The surface this binder covers is polar and largely basic, with arginine and lysine side chains set around one exposed leucine and a tyrosine. It belongs to a carboxypeptidase regulatory-like domain-containing protein from Pirellulaceae. The binder is a 68-residue minibinder. All structures here are models, and every effect on binding is a computed prediction scored from those modeled interfaces, not a measurement.

Target sequence: MALPIIAATGCFGGGSGGPELAKVTGVVTVNGKPVESIQVLFEPQSEARASRGKTDSDGKFEVYYNLNQPGAVLGEHHVQFELKGEGSDQKLIPAKYAFGAKGIIAEVTQEGPNEFQFDLTGK

Starting binder sequence: SVEGYRFPGLPRLQRLFDSLSLEEREVFLEIMKEAKGKGIYVESPQDERLIVEDARALIEQRVRERRQ

On the target, Gln39, Arg52, Lys54 and Tyr64 lie in strands, while Arg49, Asn66 and Leu67 lie in loops. The starting binder meets them with helix 2, the loop after it, and helix 3. Ala35, Ile40 and Leu58 of the binder pack against target Leu67, and Lys38 reaches Tyr64. Binder Glu43 pairs with target Lys84, and binder Glu53 with target Arg49. Each candidate below is built on the best design so far and compared with it.

## Candidate 1: Ile40→Met with Tyr41→His

Both edits fall in the binder loop after helix 2. Ile40 packs on target Asn66 and Leu67; Tyr41 packs on Gln39 and Lys84 and hydrogen-bonds to Lys54. What is modeled in this case is the pair together, and it appears to impair binding to the target. The best design so far is kept. The model gives no trustworthy placement for either new side chain. Histidine is smaller than tyrosine and lacks its hydroxyl, which may matter, but the two edits cannot be separated.

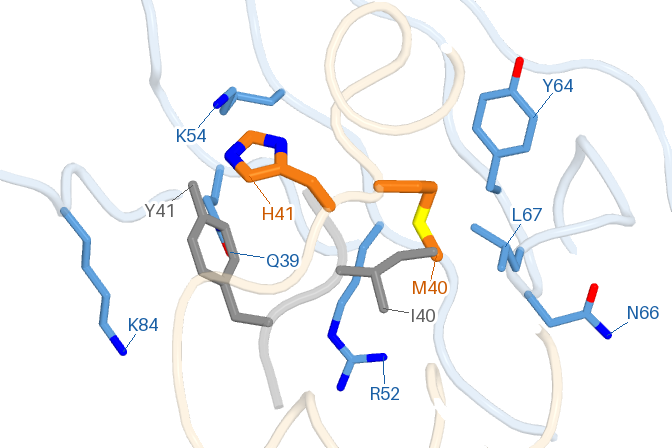
Close-up of Ile40→Met and Tyr41→His, with the old side chains gray, the new ones orange, and target residues including Gln39, Lys54, Tyr64 and Leu67 blue. Here and below, any dashes link polar atoms that lie close in one sampled model; the text counts only contacts that most of the models share.

## Candidate 2: Tyr41→Phe

Here the loop tyrosine changes alone, losing only its hydroxyl. Before the edit it packs on target Gln39 and Lys84 and hydrogen-bonds to Lys54. Tyr41→Phe is likely, relative to the best design so far, detrimental to binding the target, so it is not carried forward. In the model Phe41 keeps only Gln39. Elsewhere, binder Lys38 loses its hydrogen bond to the backbone of Leu67, and Leu50 loses Arg52. The missing hydroxyl probably explains the lost bond to Lys54; the more distant changes are harder to account for.

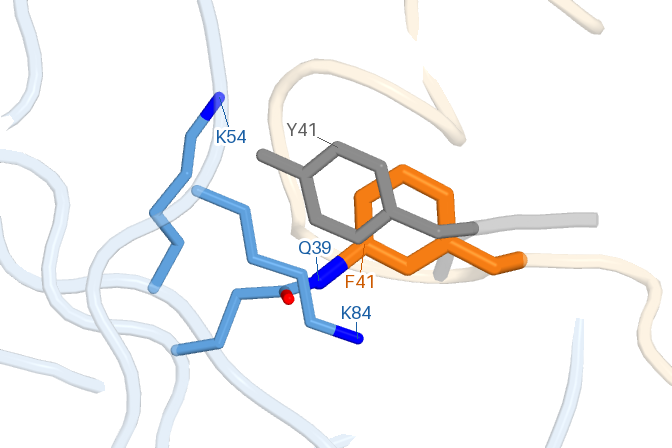
Close-up of Tyr41→Phe beside target Gln39, Lys54 and Lys84.

## Candidate 3: Glu43→Phe

Binder Glu43, in the same loop, forms a salt bridge with target Lys84. The edit replaces that charge with an aromatic ring. Glu43→Phe is predicted to make binding no different, and the best design so far stays in place. Phe43 now packs on target Gln39, Arg52 and Phe99. Binder Asp47 gains a salt bridge with Arg52, and Asp54 one with Arg49, while Leu50 gives up Arg52 and Tyr41 gives up Lys84. A plausible reading is that the new aromatic packing roughly offsets the lost charge pair.

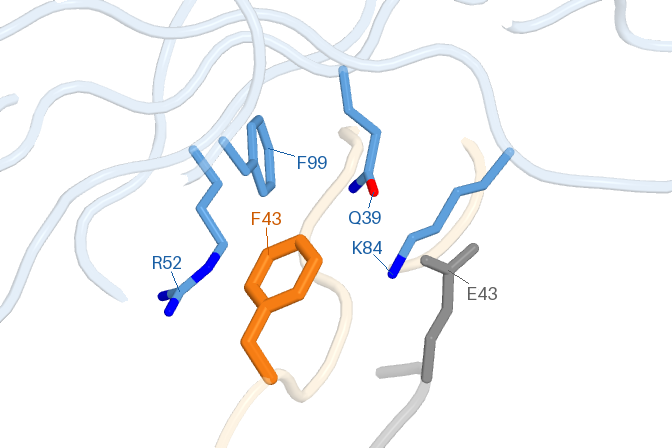
Close-up of Glu43→Phe, with the old binder laid onto the new pose and target Gln39, Arg52, Lys84 and Phe99 drawn.

## Candidate 4: Arg49→Pro with Glu53→Arg

These positions sit in binder helix 3. The binder's own Arg49 makes only slight contact with the target's Arg49, whereas binder Glu53 forms a salt bridge with it. Helix 3, facing a basic loop: Arg49→Pro and Glu53→Arg in the binder — the pair is predicted to weaken binding to the target. It is set aside. No dependable pose emerges. Proline fits poorly within a helix, and arginine at 53 would put like charges together; either could be responsible.

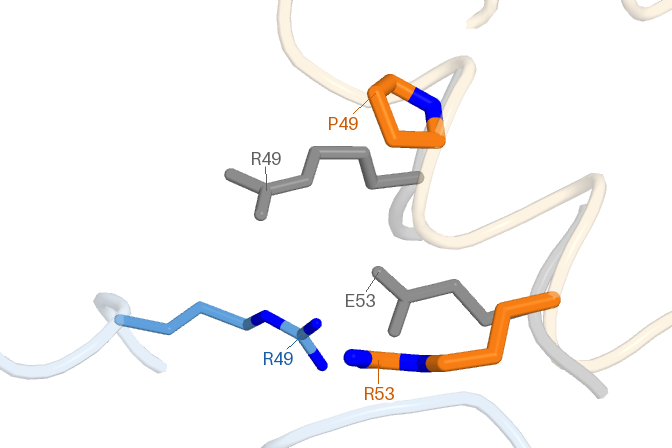
Close-up of Arg49→Pro and Glu53→Arg, with the variant laid onto the earlier design's pose and target Arg49 drawn.

## Candidate 5: Ile51→Val

Binder Ile51, in helix 3, lies at the edge of the interface and only grazes target Leu67. What is modeled in this case is a trim to valine, and it appears to leave binding to the target unaffected. The best design so far remains unchanged. Val51 packs on Leu67. Both side chains are branched and greasy, which likely makes them near equivalents here.

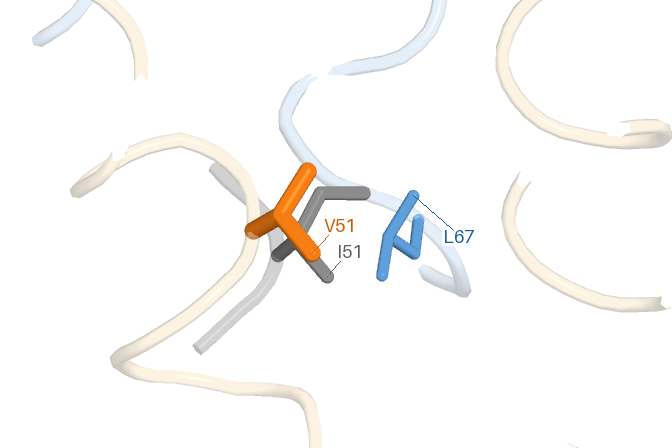
Close-up of Ile51→Val beside target Leu67.

## Candidate 6: Gly39→Ala

Gly39 opens the binder loop, and its backbone hydrogen-bonds to target Gln39. The edit adds a single methyl group. Gly39→Ala is likely, relative to the best design so far, strongly detrimental to binding the target, and it is dropped. The modeled complex is too uncertain to show what replaces the old contact. Since alanine keeps a backbone, the probable difficulty is that glycine's freedom of shape, or the space beside it, is needed here.

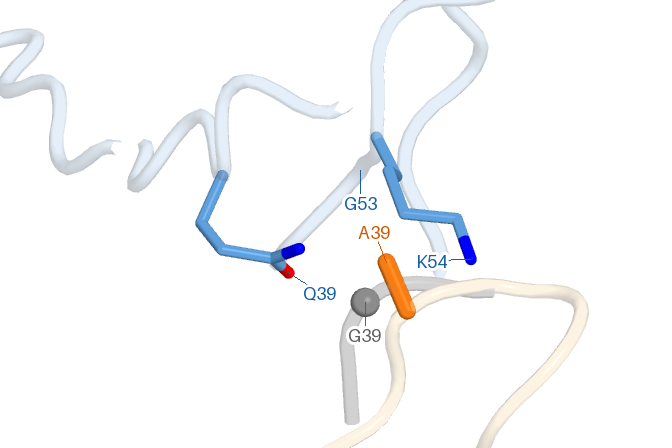
Close-up of Gly39→Ala near target Gln39, Gly53 and Lys54.

## Candidate 7: Asp54→Glu

Binder Asp54, in helix 3, has only a marginal contact with target Asn66. Glutamate keeps the charge and lengthens the side chain. Asp54→Glu is predicted to make binding stronger, and this candidate becomes the best design so far. Glu54 forms a salt bridge with target Arg49 and packs on Asn66. In exchange, neighboring Glu53 loses its own salt bridge with Arg49, and Leu50 loses its packing on Arg52. The extra length probably lets the acid reach the arginine while also covering Asn66.

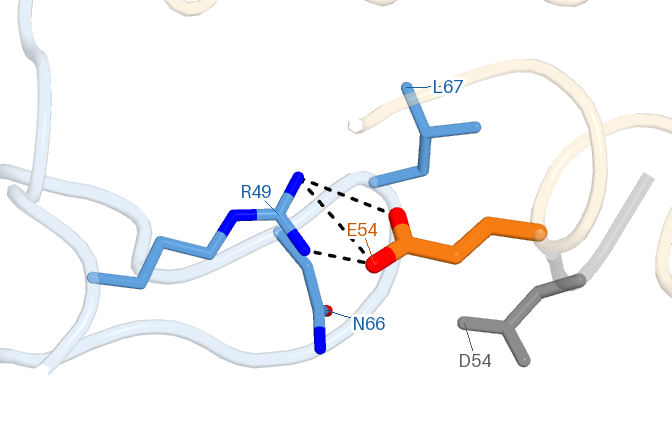
Close-up of Asp54→Glu beside target Arg49, Asn66 and Leu67.

## Candidate 8: Ile51→Pro

The edit returns to binder Ile51, which now packs on target Leu67 from helix 3. Helix 3, over the exposed leucine: Ile51→Pro in the binder — it is predicted to weaken binding to the target severely. The best design so far holds. The model finds no reliable arrangement for the variant. Proline lacks the backbone hydrogen that helices use, so a disturbed helix is the likely cause; valine, which suits a helix better, is tolerated at this position.

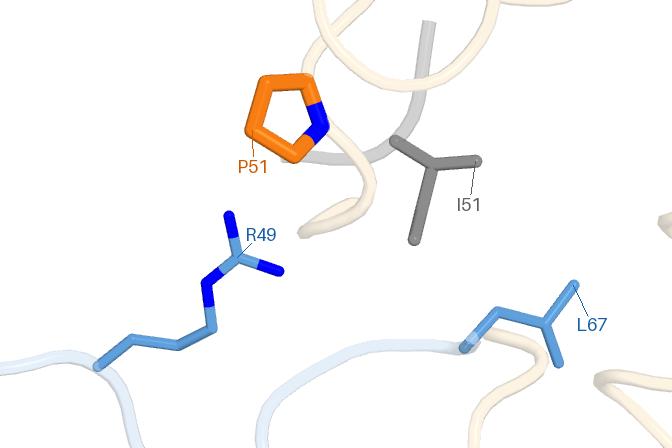
Close-up of Ile51→Pro near target Arg49 and Leu67.

## Candidate 9: Glu43→Leu

Binder Glu43 still holds its salt bridge with target Lys84. What is modeled in this case is its replacement by leucine, and it appears to enhance binding to the target. Leu43 is carried forward in the new best design so far. It packs on target Arg52. Binder Met32 now packs on Leu67, Ile40 on Tyr64, and the backbone of Tyr41 hydrogen-bonds to Arg52. The gain may come from exchanging an isolated charge pair for greasy contact, accompanied by a closer fit around it.

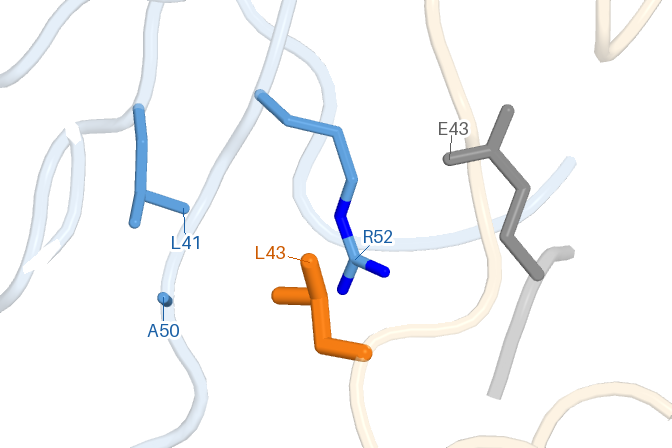
Close-up of Glu43→Leu, with the old binder laid onto the new pose and target Leu41, Ala50 and Arg52 drawn.

## Candidate 10: Lys38→Tyr with Glu54→Phe

Lys38, in binder helix 2, packs on target Tyr64 and hydrogen-bonds through its side chain to the backbone of Leu67. Glu54, in helix 3, pairs with Arg49, packs on Asn66 and Leu67, and also hydrogen-bonds to Leu67's backbone. The double edit is likely, relative to the best design so far, strongly detrimental to binding the target, and it is rejected. No credible pose results. Phenylalanine cannot pair with Arg49, a likely contributor, though the share owed to each edit is unknown.

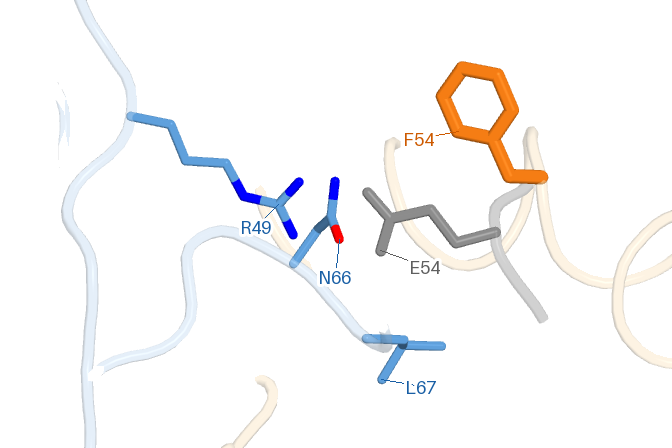
Close-up of Glu54→Phe, with the variant laid onto the earlier design's pose and target Arg49, Asn66 and Leu67 drawn.

## Candidate 11: Tyr41→Phe with Leu43→Phe

Two loop positions change together. Tyr41 packs on target Gln39 and Lys84, with a backbone hydrogen bond to Arg52; Leu43 packs on Arg52. The pair is predicted to make binding stronger, and both phenylalanines enter the best design so far. Phe41 keeps the backbone bond and packs on Gln39, Val40, Arg52, Gly53 and Phe99. Phe43 packs on Leu41, Ala50 and Arg52. Lys36 of the binder loses a backbone hydrogen bond to Lys54. Broader aromatic packing is the likely benefit. The tyrosine's earlier hydrogen bond to Lys54 was already absent before this edit, which may be why losing the hydroxyl costs less now.

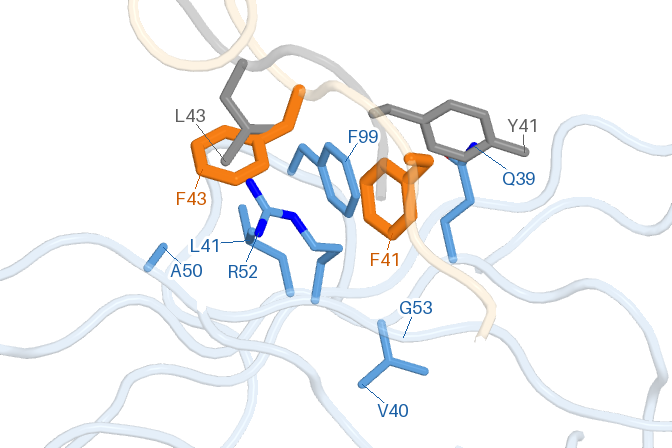
Close-up of Tyr41→Phe and Leu43→Phe among target residues including Gln39, Leu41, Arg52 and Phe99.

## Candidate 12: Asp47→Val

Binder Asp47, in helix 3, forms salt bridges with target Arg49 and Arg52. Helix 3, between two arginines: Asp47→Val in the binder — it is predicted to weaken binding to the target by a wide margin. The best design so far is retained. The model no longer places the interface with any certainty. Valine carries no charge, so both arginines probably lose their partner.

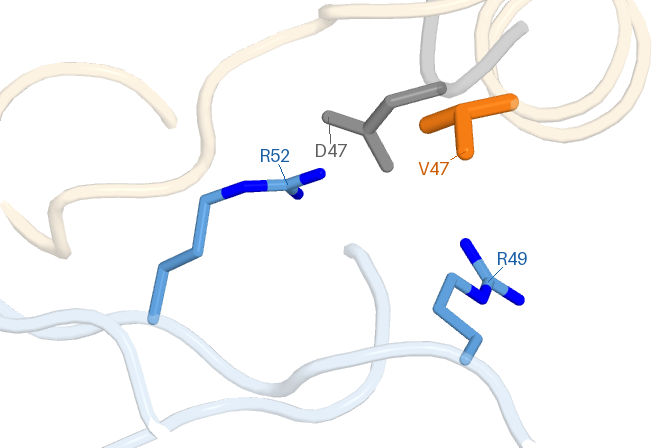
Close-up of Asp47→Val beside target Arg49 and Arg52.

## Candidate 13: Ile51→Lys

Binder Ile51 packs on target Leu67. What is modeled in this case is a switch to lysine, and it appears to impair binding to the target greatly. The edit goes no further. Its pose is too doubtful to interpret. A positive charge is a poor match for a leucine, and target Arg49 and Arg52 would probably make it less welcome still.

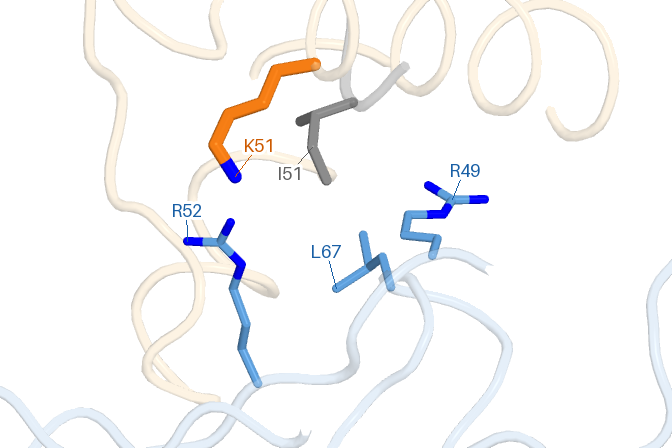
Close-up of Ile51→Lys near target Arg49, Arg52 and Leu67.

## Candidate 14: Asp47→Ser

Asp47 of the binder, with its salt bridges to target Arg49 and Arg52, is edited again, this time to a small polar residue. Asp47→Ser is likely, relative to the best design so far, highly detrimental to binding the target, and the aspartate stays. Again the modeled interface cannot be trusted in detail. Serine is polar but uncharged, which suggests that polarity alone does not replace the acid.

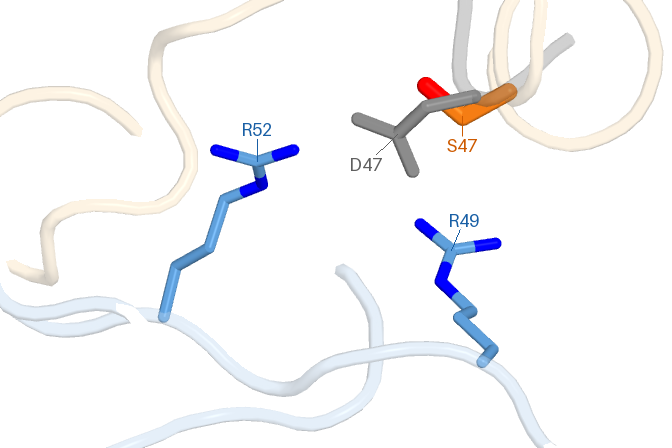
Close-up of Asp47→Ser beside target Arg49 and Arg52.

## Candidate 15: Phe43→Tyr

Binder Phe43 packs on target Leu41, Ala50 and Arg52. The edit adds a hydroxyl to the ring. Phe43→Tyr is predicted to make binding no different, so phenylalanine is kept. Tyr43 preserves all of that packing, and its side chain gains a hydrogen bond to the backbone of Ala50. The shared aromatic ring probably does most of the work, with the new bond adding little overall.

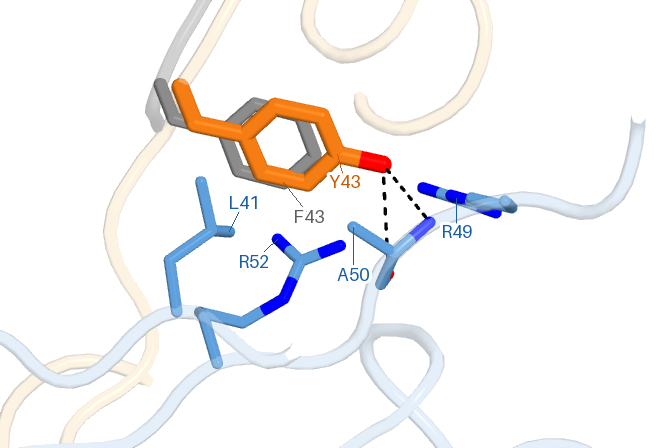
Close-up of Phe43→Tyr among target Leu41, Arg49, Ala50 and Arg52.

## Candidate 16: Ile31→Leu with Ala55→Ile

Ile31, in binder helix 2, and Ala55, in helix 3, each have no more than a glancing contact with target Leu67. Helices 2 and 3, at the margin of the leucine contact: Ile31→Leu and Ala55→Ile in the binder — together they are predicted to weaken binding to the target heavily. Neither is adopted. No clear pose is available, and such slight starting contacts do not explain so large a loss. The added bulk at 55 might crowd the helices, but this remains a guess.

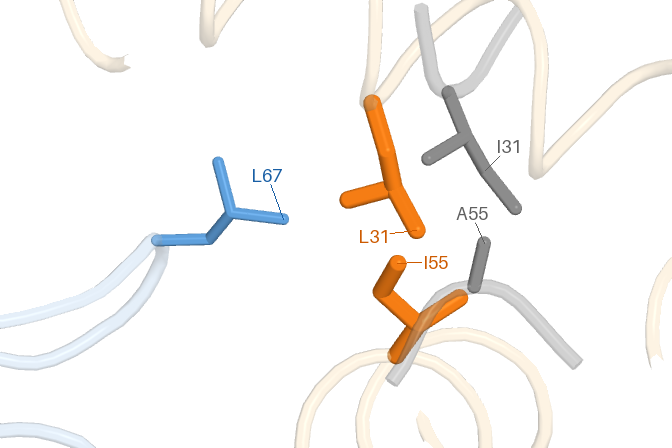
Close-up of Ile31→Leu and Ala55→Ile near target Leu67.

## Candidate 17: Asp47→Tyr

Binder Asp47 is once more the site, bridging target Arg49 and Arg52. What is modeled in this case is its replacement by a large aromatic residue, and it appears to impair binding to the target drastically. The best design so far keeps Asp47. The variant has no dependable placement. Tyrosine offers size and a hydroxyl but no negative charge at ordinary pH, in line with the view that the charge is what matters.

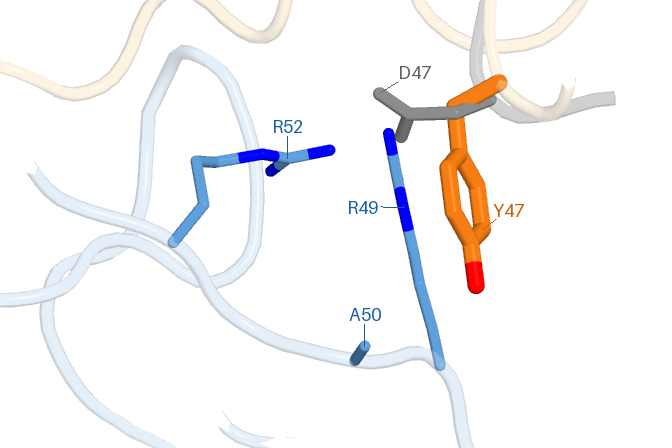
Close-up of Asp47→Tyr, with the variant laid onto the earlier design's pose and target Arg49, Ala50 and Arg52 drawn.

## Candidate 18: Ile40→Met with Glu54→Gln

Binder Ile40 packs on target Tyr64 and Leu67. Glu54 pairs with Arg49, packs on Asn66 and Leu67, and hydrogen-bonds to the backbone of Leu67. The combined edit is likely, relative to the best design so far, severely detrimental to binding the target, and it is discarded. The new contacts cannot be read with confidence. Glutamine is close to glutamate in size but neutral, so the lost charge is a reasonable suspect, although Ile40→Met may contribute.

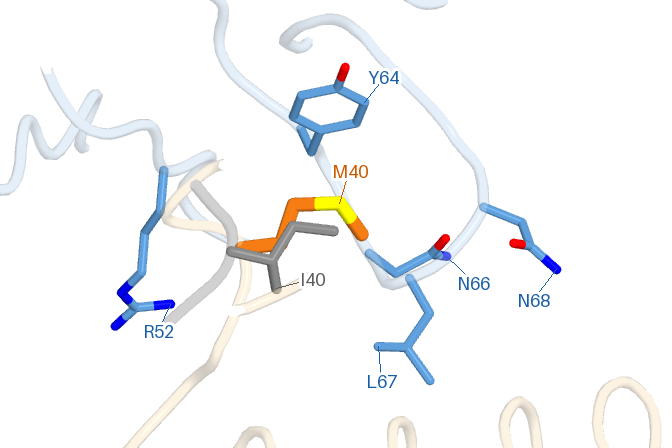
Close-up of Ile40→Met near target Arg52, Tyr64, Asn66, Leu67 and Asn68.

## Candidate 19: Phe43→Gly

The edit strips the side chain from binder Phe43, which packs on target Leu41, Ala50 and Arg52. Phe43→Gly is predicted to make binding much weaker, and the phenylalanine remains. Gly43 has no steady contact with the target, and the whole pose shifts: Phe41 loses Gln39 and its backbone bond to Arg52, and Met32 loses Leu67. Ile31 picks up Leu67, and Gly39's backbone bonds to Gln39, without apparent compensation. The missing ring is the likely cause.

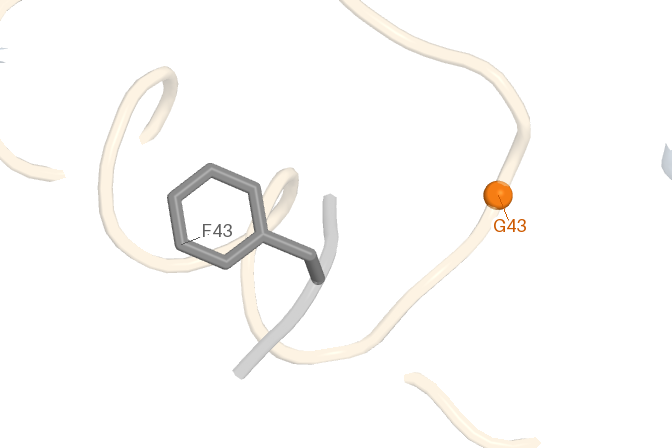
Close-up of Phe43→Gly, with the old binder laid onto the new pose and no target residue near enough to be drawn.

## The final design

The overall best is the design from candidate 11. Relative to the start it carries Tyr41→Phe, Glu43→Phe and Asp54→Glu, and it is predicted to bind far better.

Final binder sequence: SVEGYRFPGLPRLQRLFDSLSLEEREVFLEIMKEAKGKGIFVFSPQDERLIVEEARALIEQRVRERRQ

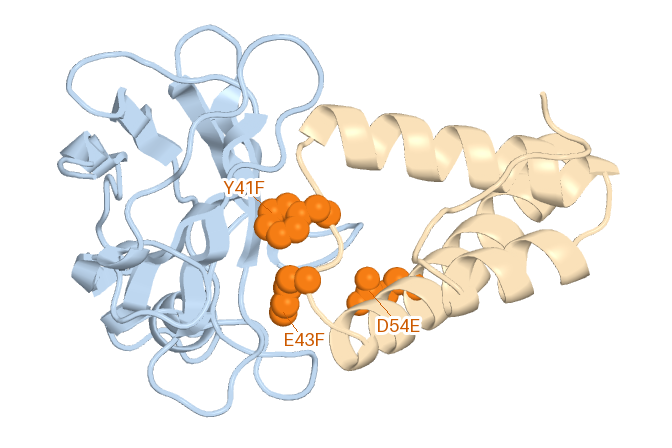
The whole final complex, with the target pale blue, the binder pale orange, and the side chains that differ from the start shown as orange spheres.

## What this target wants from a binder

The predictions favor an acid facing the target's arginines. Asp47 is the clearest case: valine, serine and tyrosine all fail badly there, so neither bulk nor simple polarity stands in for its charge. At 54, glutamate is favored over aspartate, probably for its reach to Arg49. Its neutral replacements fare poorly, but only alongside other edits.

In the loop, the predictions favor flat, greasy side chains against the strands and Arg52. At 43, leucine improves on glutamate, phenylalanine and tyrosine perform alike in the final setting, and glycine is very poor. Context matters, however: phenylalanine at 43 brings no gain in the starting design, and phenylalanine at 41 hurts alone yet belongs to the winning pair. Gly39 is best left as glycine.

Around target Leu67, position 51 needs a greasy residue that suits a helix. Isoleucine and valine are about equal, while lysine and proline are best avoided. Lys38 and Ile40 also sit at this patch, but their edits were tried only in combination, so keeping them is a cautious choice rather than a proven need.